# Fitting a minibinder to dephospho-CoA kinase

How does a small protein grip a surface where oily side chains sit among charged ones? Burying hydrophobic groups is favorable, but a charge stripped of water needs a partner. This site on dephospho-CoA kinase from Erysipelotrichaceae poses both problems to a 75-residue minibinder.

Target sequence: MSALPKTKVIAITGTIGSGKSTAGHYLKTIYPVLDCDQVNAELLQPGHEGEKRLRTLSWIHYDQDGKIDKQNMASQMFQDHQKKQSVESILHPLIFEAIDRWEKEQKSSLLFVEIPLLFEIGAQDRFDEVWCVAIPNDLACKRLVEGRGFLEMEARQRIKNQFSLEYKVSNSDKVFWNTGSQEKLIEQIKKACQEEGTL

Starting binder: QSKTITVQLFEEDDQAYLRVDNKIFELDPEQAEVVREVLEEEEENGDGEVDGEVQTIDVDYFYDYIFLYFSFSFQ

Co-folded model of the target and the binder:
């Protein structure tokens, strides 16, 4: 007799310039993958639960069409910590409730949720595992300089301002180093999936 | 169908700024990091410009990303 497989939910994140979207695209060919950014966008559609709840905030402004003035809302959040917290109090529970519902609807033993700023929002403990796509700081800097026209000092400053590579690596259950070809990244992910025993 | 905005993240005297169309906002380092990430997640624009690059982005995509990730607290 075999035990029923327990559903495992893995967060996918990555460092700036790491190519984390490649990992997500590959995984979607095999497993259910939820894009947290898309969940948020859906909640914020006119008439949807996130948008309706935001309208209850007394400081929300509206455009000529009666839609939330998103630029004004962002501007106020830039300047006011309590307004920022009010939005968090609405959106984060709705997002995680939507993730939970999505998980219950899936028929796979392995599920993935893409969250680019996982560590920054402190959500890593909500998942069974964290998988991180990473590149060394020197390579990230080189890609910014060569691919985006950054001066070396500016590229290094941009890399320093995110959560450190060391912090993300040491707090992830698996790390995929994207230092070579796309195919080599995919090979690492494929091996990790085999280790989960779900192929 | 969706509306777009022009955005530019730039620094002067170690202070981060965000220009959206004709308005400028001061950003703290946490806010600047979220803006950098959303601009990196969009399609490559091909210009290869340095920090301060002017980009065109879907208005809903940009602000929805801000709302999701700005709503957390840095301690």
């Amino acid at each position: 007799m075999s035990a029923l497989p327990k559903t495992k939910v893995i967060a996918i994140t990555g460092t700036i310039g790491s190519g984390k979207s490649t990992a997500g695209h590959y995984l979607k060919t095999i497993y259910p993958v939820l894009d947290c950014d898309q969940v948020n966008a859906e909640l914020l559609q006119p008439g949807h639960e996130g948008e309706k709840r935001l309208r209850t905030l007394s400081w929300i402004h509206y455009d000529q069409d009666g839609k939330i003035d998103k630029q004004n809302m962002a501007s106020q959040m830039f300047q006011d910590h309590q307004k920022k917290q009010s939005v968090e109090s609405i959106l984060h529970p709705l997002i995680f409730e939507a993730i939970d519902r999505w998980e219950k609807e899936q028929k796979s033993s392995l599920l993935f949720v893409e969250i680019p700023l996982l560590f920054e929002i402190g959500a890593q403990d909500r998942f069974d595992e964290v998988w991180c796509v990473a590149i060394p700081n020197d390579l990230a800097c080189k890609r910014l300089v060569e691919g985006r026209g950054f001066l070396e000092m500016e590229a290094r400053q941009r890399i320093k301002n995110q959560f450190s590579l060391e912090y993300k690596v040491s707090n992830s259950d698996k790390v995929f180093w994207n230092t070579g070809s796309q195919e080599k990244l995919i090979e690492q992910i494929k091996k990790a999936c085999q280790e989960e025993g779900t192929l | 169908q969706s509306k777009t905005i022009t955005v530019q993240l730039f620094e002067e005297d170690d202070q981060a700024y965000l220009r959206v169309d004709n308005k400028i906002f001061e950003l703290d380092p946490e806010q600047a990091e979220v803006v950098r990430e959303v601009l990196e997640e969009e399609e490559e624009n091909g210009d290869g410009e340095v920090d301060g690059e002017v980009q065109t982005i879907d208005v809903d995509y940009f602000y929805d990303y801000i709302f999701l990730y700005f709503s957390f607290s840095f301690q």

All structures and outcomes here are predictions, with no measurements behind them. Each candidate edits the running best binder and is compared with it.

## L9F/P29E/L68T

Q: Binder L68, on helix 2, rests against target D37, N40 and I95, while L9 and P29 have no consistent partner. What does L9F/P29E/L68T do?

A: Predicted binding is far weaker, and no reliable pose emerges. Threonine is shorter and more polar than leucine, so it may fill that space poorly.

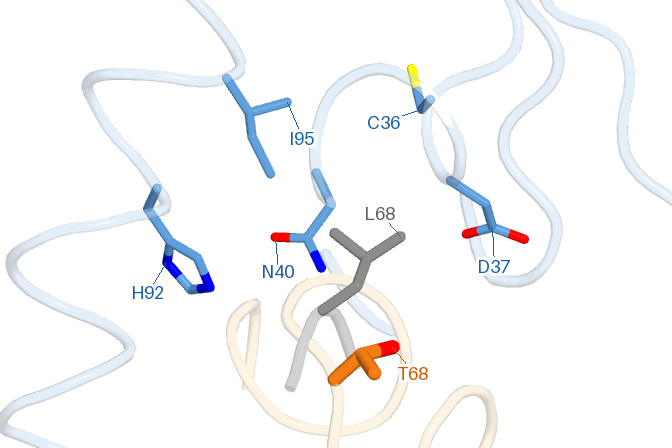
L68T beside target D37, N40 and I95, with the old side chain gray, the new one orange and target residues blue. The close-ups each come from a single predicted structure, whose polar contacts are dashed; the text counts only contacts that most of the models share.

## L27M/Q31R/Y63E

Q: Binder L27 and Q31 touch target F78, and Y63 lies along target K70, Q71 and A74. How does L27M/Q31R/Y63E fare?

A: It is a much poorer predicted binder, with uncertain placement. Losing the tyrosine ring, or bringing a charge beside target F78, could be responsible.

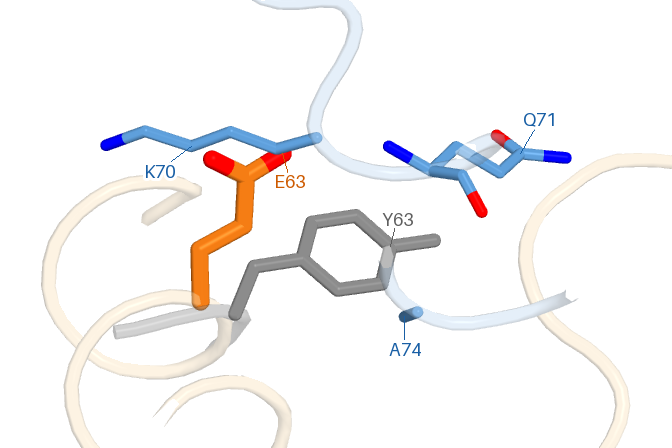
Y63E overlaid on the earlier pose, near target K70, Q71 and A74.

## E30V/R36A/Y63W

Q: Binder E30 pairs with target K84, R36 meets target R158, and Y63 covers target K70, Q71 and A74. What follows from E30V/R36A/Y63W?

A: The predicted effect is strongly negative. Tryptophan keeps the tyrosine's neighbors, but valine loses the salt bridge, the binder shifts, and its L18 leaves target F78. The larger ring may force that movement.

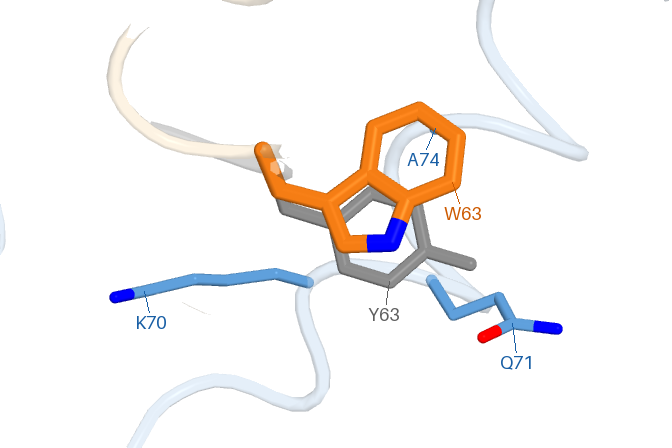
Y63W against target K70, Q71 and A74.

## E40D/E53R/F70L

Q: On binder helix 1, E40 touches target I16 and pairs with target R148. Loop residue E53 has no regular contact, and F70 meets target F78. What about E40D/E53R/F70L?

A: This candidate is predicted to bind better and becomes the running best. D40 trades the salt bridge for a hydrogen bond to the target's G17 backbone, and L70 reaches target M77, F78 and K84. A closer fit plausibly outweighs repulsion between binder R53 and target R148, though no edit is isolated.

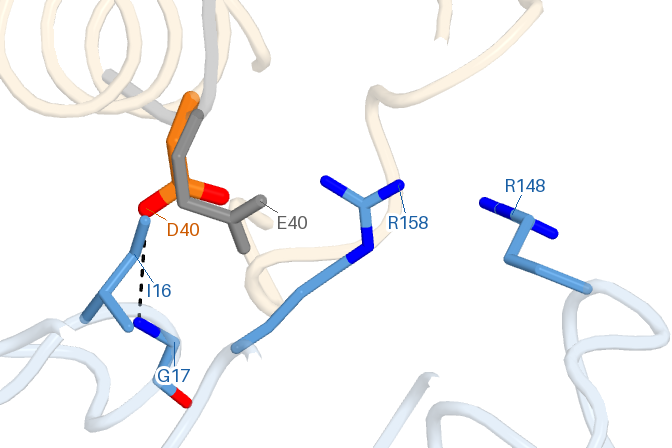
E40D among target I16, G17, R148 and R158.

## E37K/R53G/Y69A

Q: Binder E37 pairs with target K20, and R53 sits near target R148. Y69 hydrogen-bonds to target D37 and contacts target I115, L117 and I121. How does E37K/R53G/Y69A compare?

A: It is predicted to bind far worse. In a shifted pose, K37 pairs with target E120, and A69 only grazes target L117. Removing the ring and reversing a paired charge probably both cost.

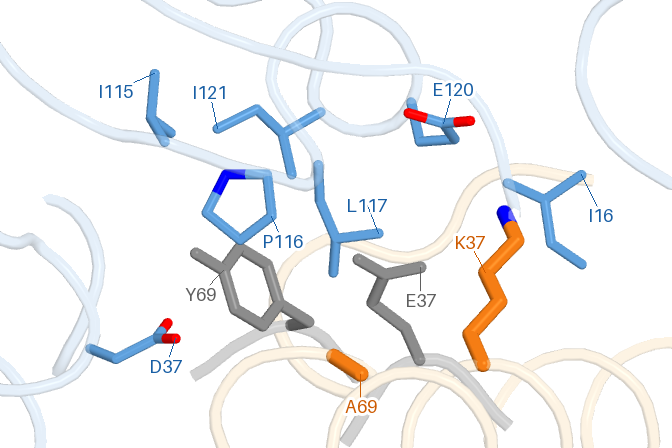
E37K and Y69A with target D37, I115, L117, E120 and I121.

## E33V/V34Y/S71F

Q: Binder E33 lies near target E120, V34 brushes target L117, and S71 tucks against target V87 and E88. What happens with E33V/V34Y/S71F?

A: These edits are expected to hurt badly, and the complex has no dependable arrangement. Phenylalanine may be too large for the serine's niche.

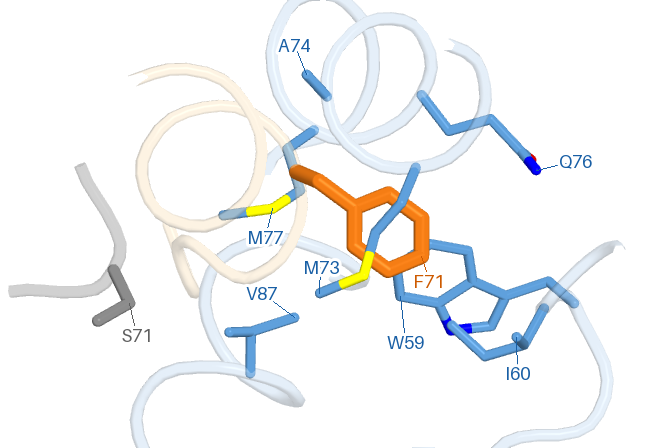
S71F superimposed on the earlier pose, with target M73, M77 and V87.

## L18N/Q31N/F74Y

Q: Binder L18, on strand 2, joins Q31 against target F78, while F74 touches target E120. Where does L18N/Q31N/F74Y lead?

A: Predicted binding is much weaker, with the pose unresolved. Polar asparagine is probably a poor substitute for leucine against an aromatic ring.

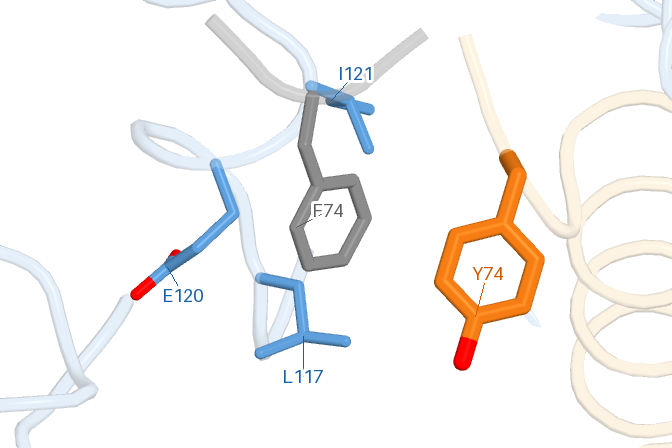
F74Y placed on the earlier pose, near target L117, E120 and I121.

## Q31V/Y65F/Q75Y

Q: Binder Q31 hydrogen-bonds to the target's F78 backbone, Y65 meets target D37, and Q75 skims target E120. What does Q31V/Y65F/Q75Y change?

A: The predicted effect is negative. V31 and F65 keep their neighbors, although the hydrogen bond goes and Y75 finds no partner. Binder I66 and L68 also lose target F78 and I95, respectively, suggesting looser packing along helix 2.

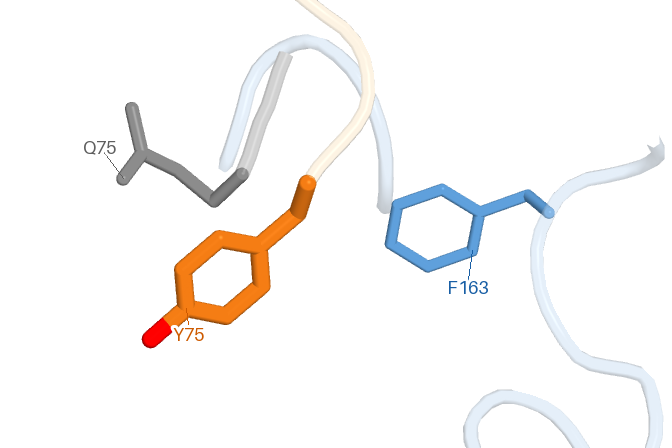
Q75Y shown with target F163.

## E33D/L68T/S71V

Q: Binder E33 neighbors target E120, L68 contacts target C36, D37, N40 and I95, and S71 meets target V87 and E88. How does E33D/L68T/S71V do?

A: It is a far poorer predicted binder and cannot be placed reliably. Threonine and valine branch close to the backbone, which may unsettle helix 2.

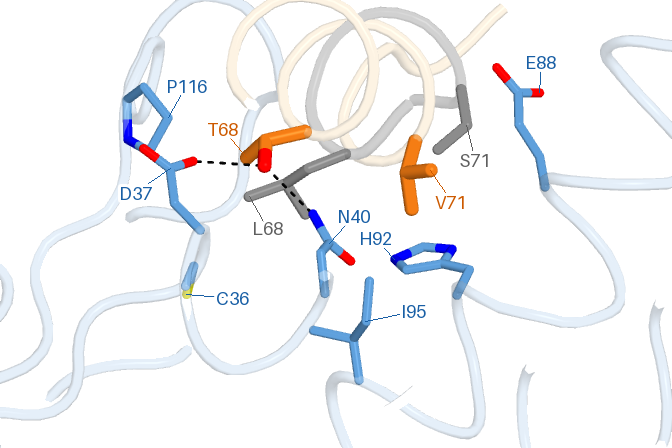
L68T and S71V with target C36, N40, E88, H92 and I95.

## V20Y/E41M/D51W

Q: Binder V20 lightly contacts target Q71, while E41 and D51 form salt bridges with target K20 and R158, respectively. What comes of V20Y/E41M/D51W?

A: The predicted effect is sharply negative, leaving no clear pose. Lost charge pairing and added bulk are both plausible causes.

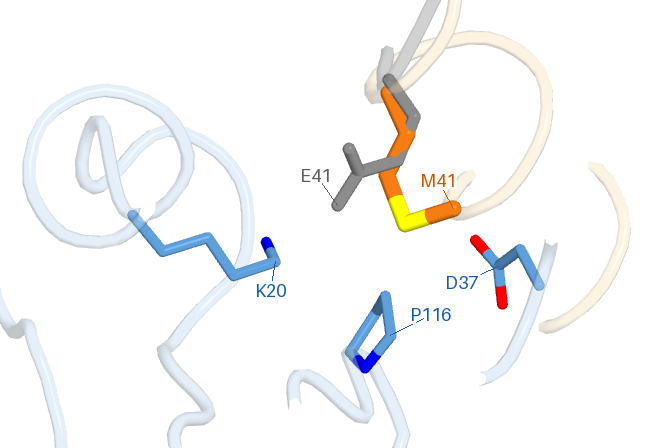
E41M overlaid on the earlier pose, beside target K20, D37 and P116.

## F25Y/Y63L/I66V

Q: Binder F25 and I66 lean on target F78, and Y63 spans target K70, Q71 and A74. What is the effect of F25Y/Y63L/I66V?

A: Predicted binding is far weaker, and the new contacts are uncertain. Smaller side chains on helix 2 may leave gaps.

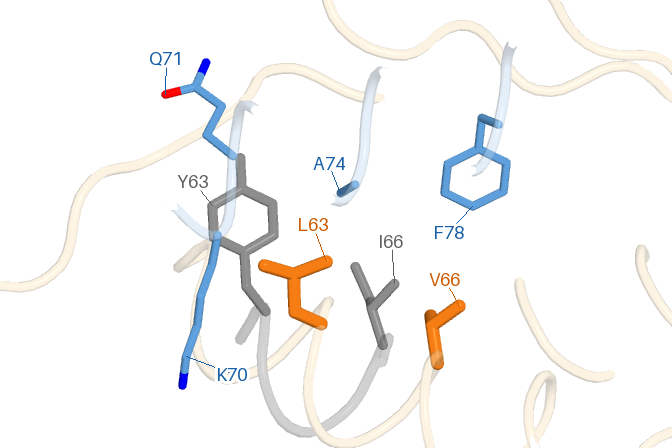
Y63L and I66V facing target K70, Q71, A74 and F78.

## L18A/R36K/D64E

Q: Binder L18 touches target F78, R36 touches target I16, and D64 engages target N40, L44 and K70. How does L18A/R36K/D64E turn out?

A: It is predicted to bind much worse, without a settled pose. Every charge is preserved, so lost leucine packing or altered side-chain reach may be to blame.

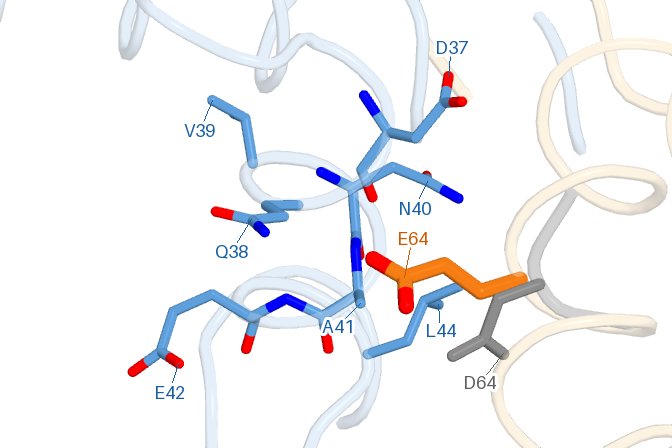
D64E superimposed on the earlier pose, near target N40, A41 and L44.

## E33Y/D47Y/D51Q

Q: Binder E33 faces the like charge of target E120, D47 grazes target G17 and R148, and D51 pairs with target R158. What does E33Y/D47Y/D51Q bring?

A: Predicted binding is about the same, so the running best stays. Y33 hydrogen-bonds to target E120 and the target's F163 backbone, but Y47 and Q51 lose contact, and binder E37 loses its bridge to target K20. Gains and losses seem to cancel.

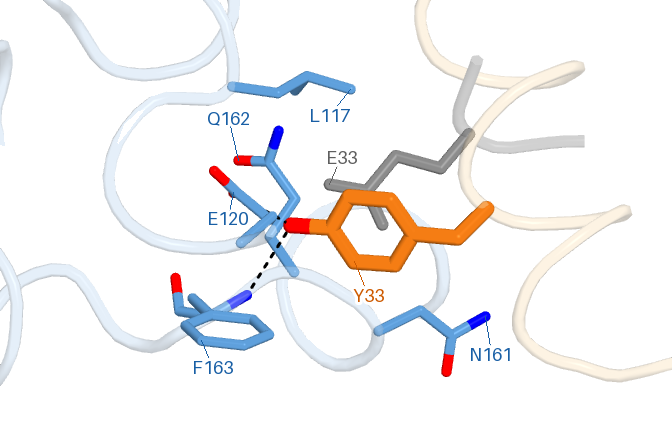
E33Y among target E120, Q162 and F163.

## F67Y/S71N/Q75I

Q: Binder F67 nestles among target K70, M73, A74 and M77, S71 adjoins target V87 and E88, and Q75 brushes target E120. What about F67Y/S71N/Q75I?

A: The combination is expected to hurt greatly, and no trustworthy pose results. A hydroxyl among methionines, or crowding at binder position 71, could explain it.

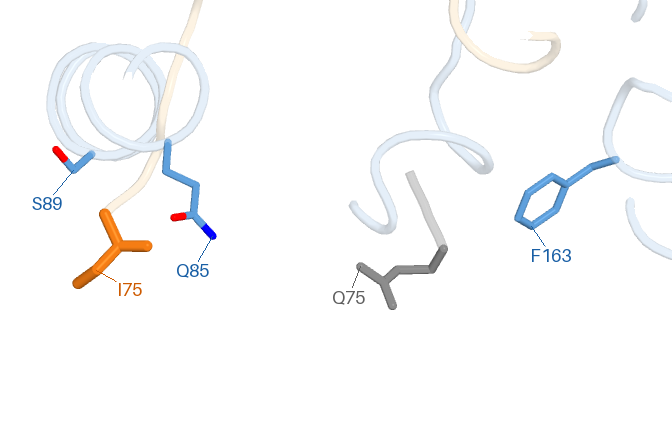
Q75I placed on the earlier pose, with target Q85, S89 and F163.

## F25Y/D51G/L70F

Q: Binder F25 contacts target S75 and F78, D51 pairs with target R158, and L70 meets target M77, F78 and K84. How does F25Y/D51G/L70F fare?

A: It is a poorer predicted binder. Y25 and F70 keep the same neighbors, G51 loses the salt bridge, and binder S73 loses a hydrogen bond to target E88. The D51Q candidate shed that bridge at no net cost, so contacts explain this only partly. Glycine may also loosen strand 4.

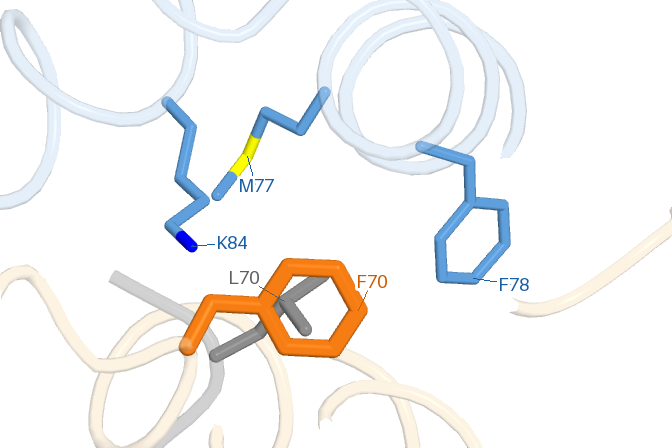
L70F against target M77, F78 and K84.

## P29E/Q31A/R36M

Q: On binder helix 1, P29 has no lasting partner, Q31 hydrogen-bonds to the target's F78 backbone, and R36 touches target I16 near target R158. What does P29E/Q31A/R36M do?

A: Predicted binding is stronger, making this the running best. E29 pairs with target R158 and hydrogen-bonds to target N161, while M36 settles against target L144, F150 and R158. A31 still touches target F78, so the hydrogen bond appears dispensable. Replacing repulsion with attraction around the target's arginine likely helps, although P29E also appears in the much weaker first candidate, and the credit belongs to the set.

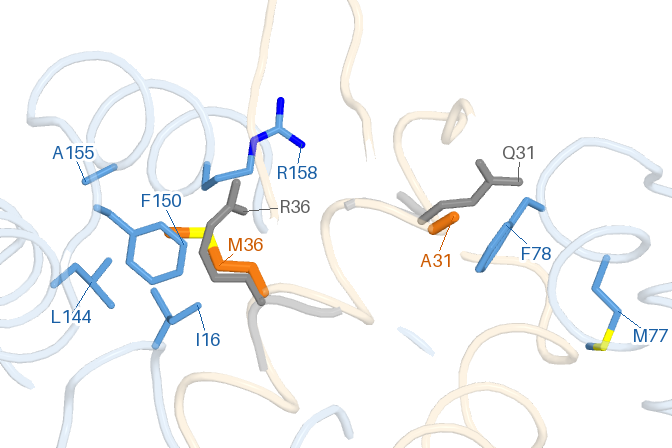
R36M and Q31A with target F78, L144, F150 and R158.

## What this target wants

The overall best carries P29E/Q31A/R36M/E40D/E53R/F70L. It is predicted to bind far better than the start, with a confidently modelled interface.

Final binder: QSKTITVQLFEEDDQAYLRVDNKIFELDEEAAEVVMEVLDEEEENGDGEVDGRVQTIDVDYFYDYIFLYLSFSFQ

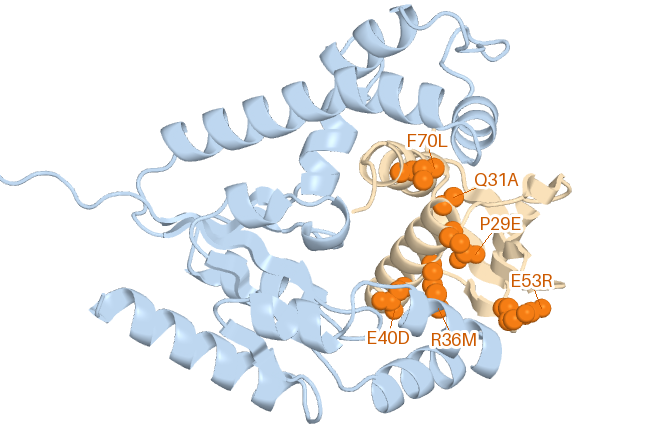
The final complex, with the target pale blue, the binder pale orange and side chains that differ from the start as orange spheres.

The predictions favor a largely hydrophobic face on binder helix 2: aromatics at 63, 67 and 69, leucines at 68 and 70, and a small serine at 71. Binder L18, F25, L27, A31 and I66 complete a nonpolar cradle for target F78.

Around that core, they favor acids facing the target's basic groups: binder E29 by target R158, binder E37, D40 and E41 by target K20, and binder D60 and D64 by target K70. Methionine at binder position 36 offers packing without repelling target R158.

Because the edits come in groups, the cautions are inferences. The predictions argue against shrinking the anchors at binder positions 18, 63, 68 and 69, adding polarity to the hydrophobic core, enlarging position 71, or removing the acids that face target K20.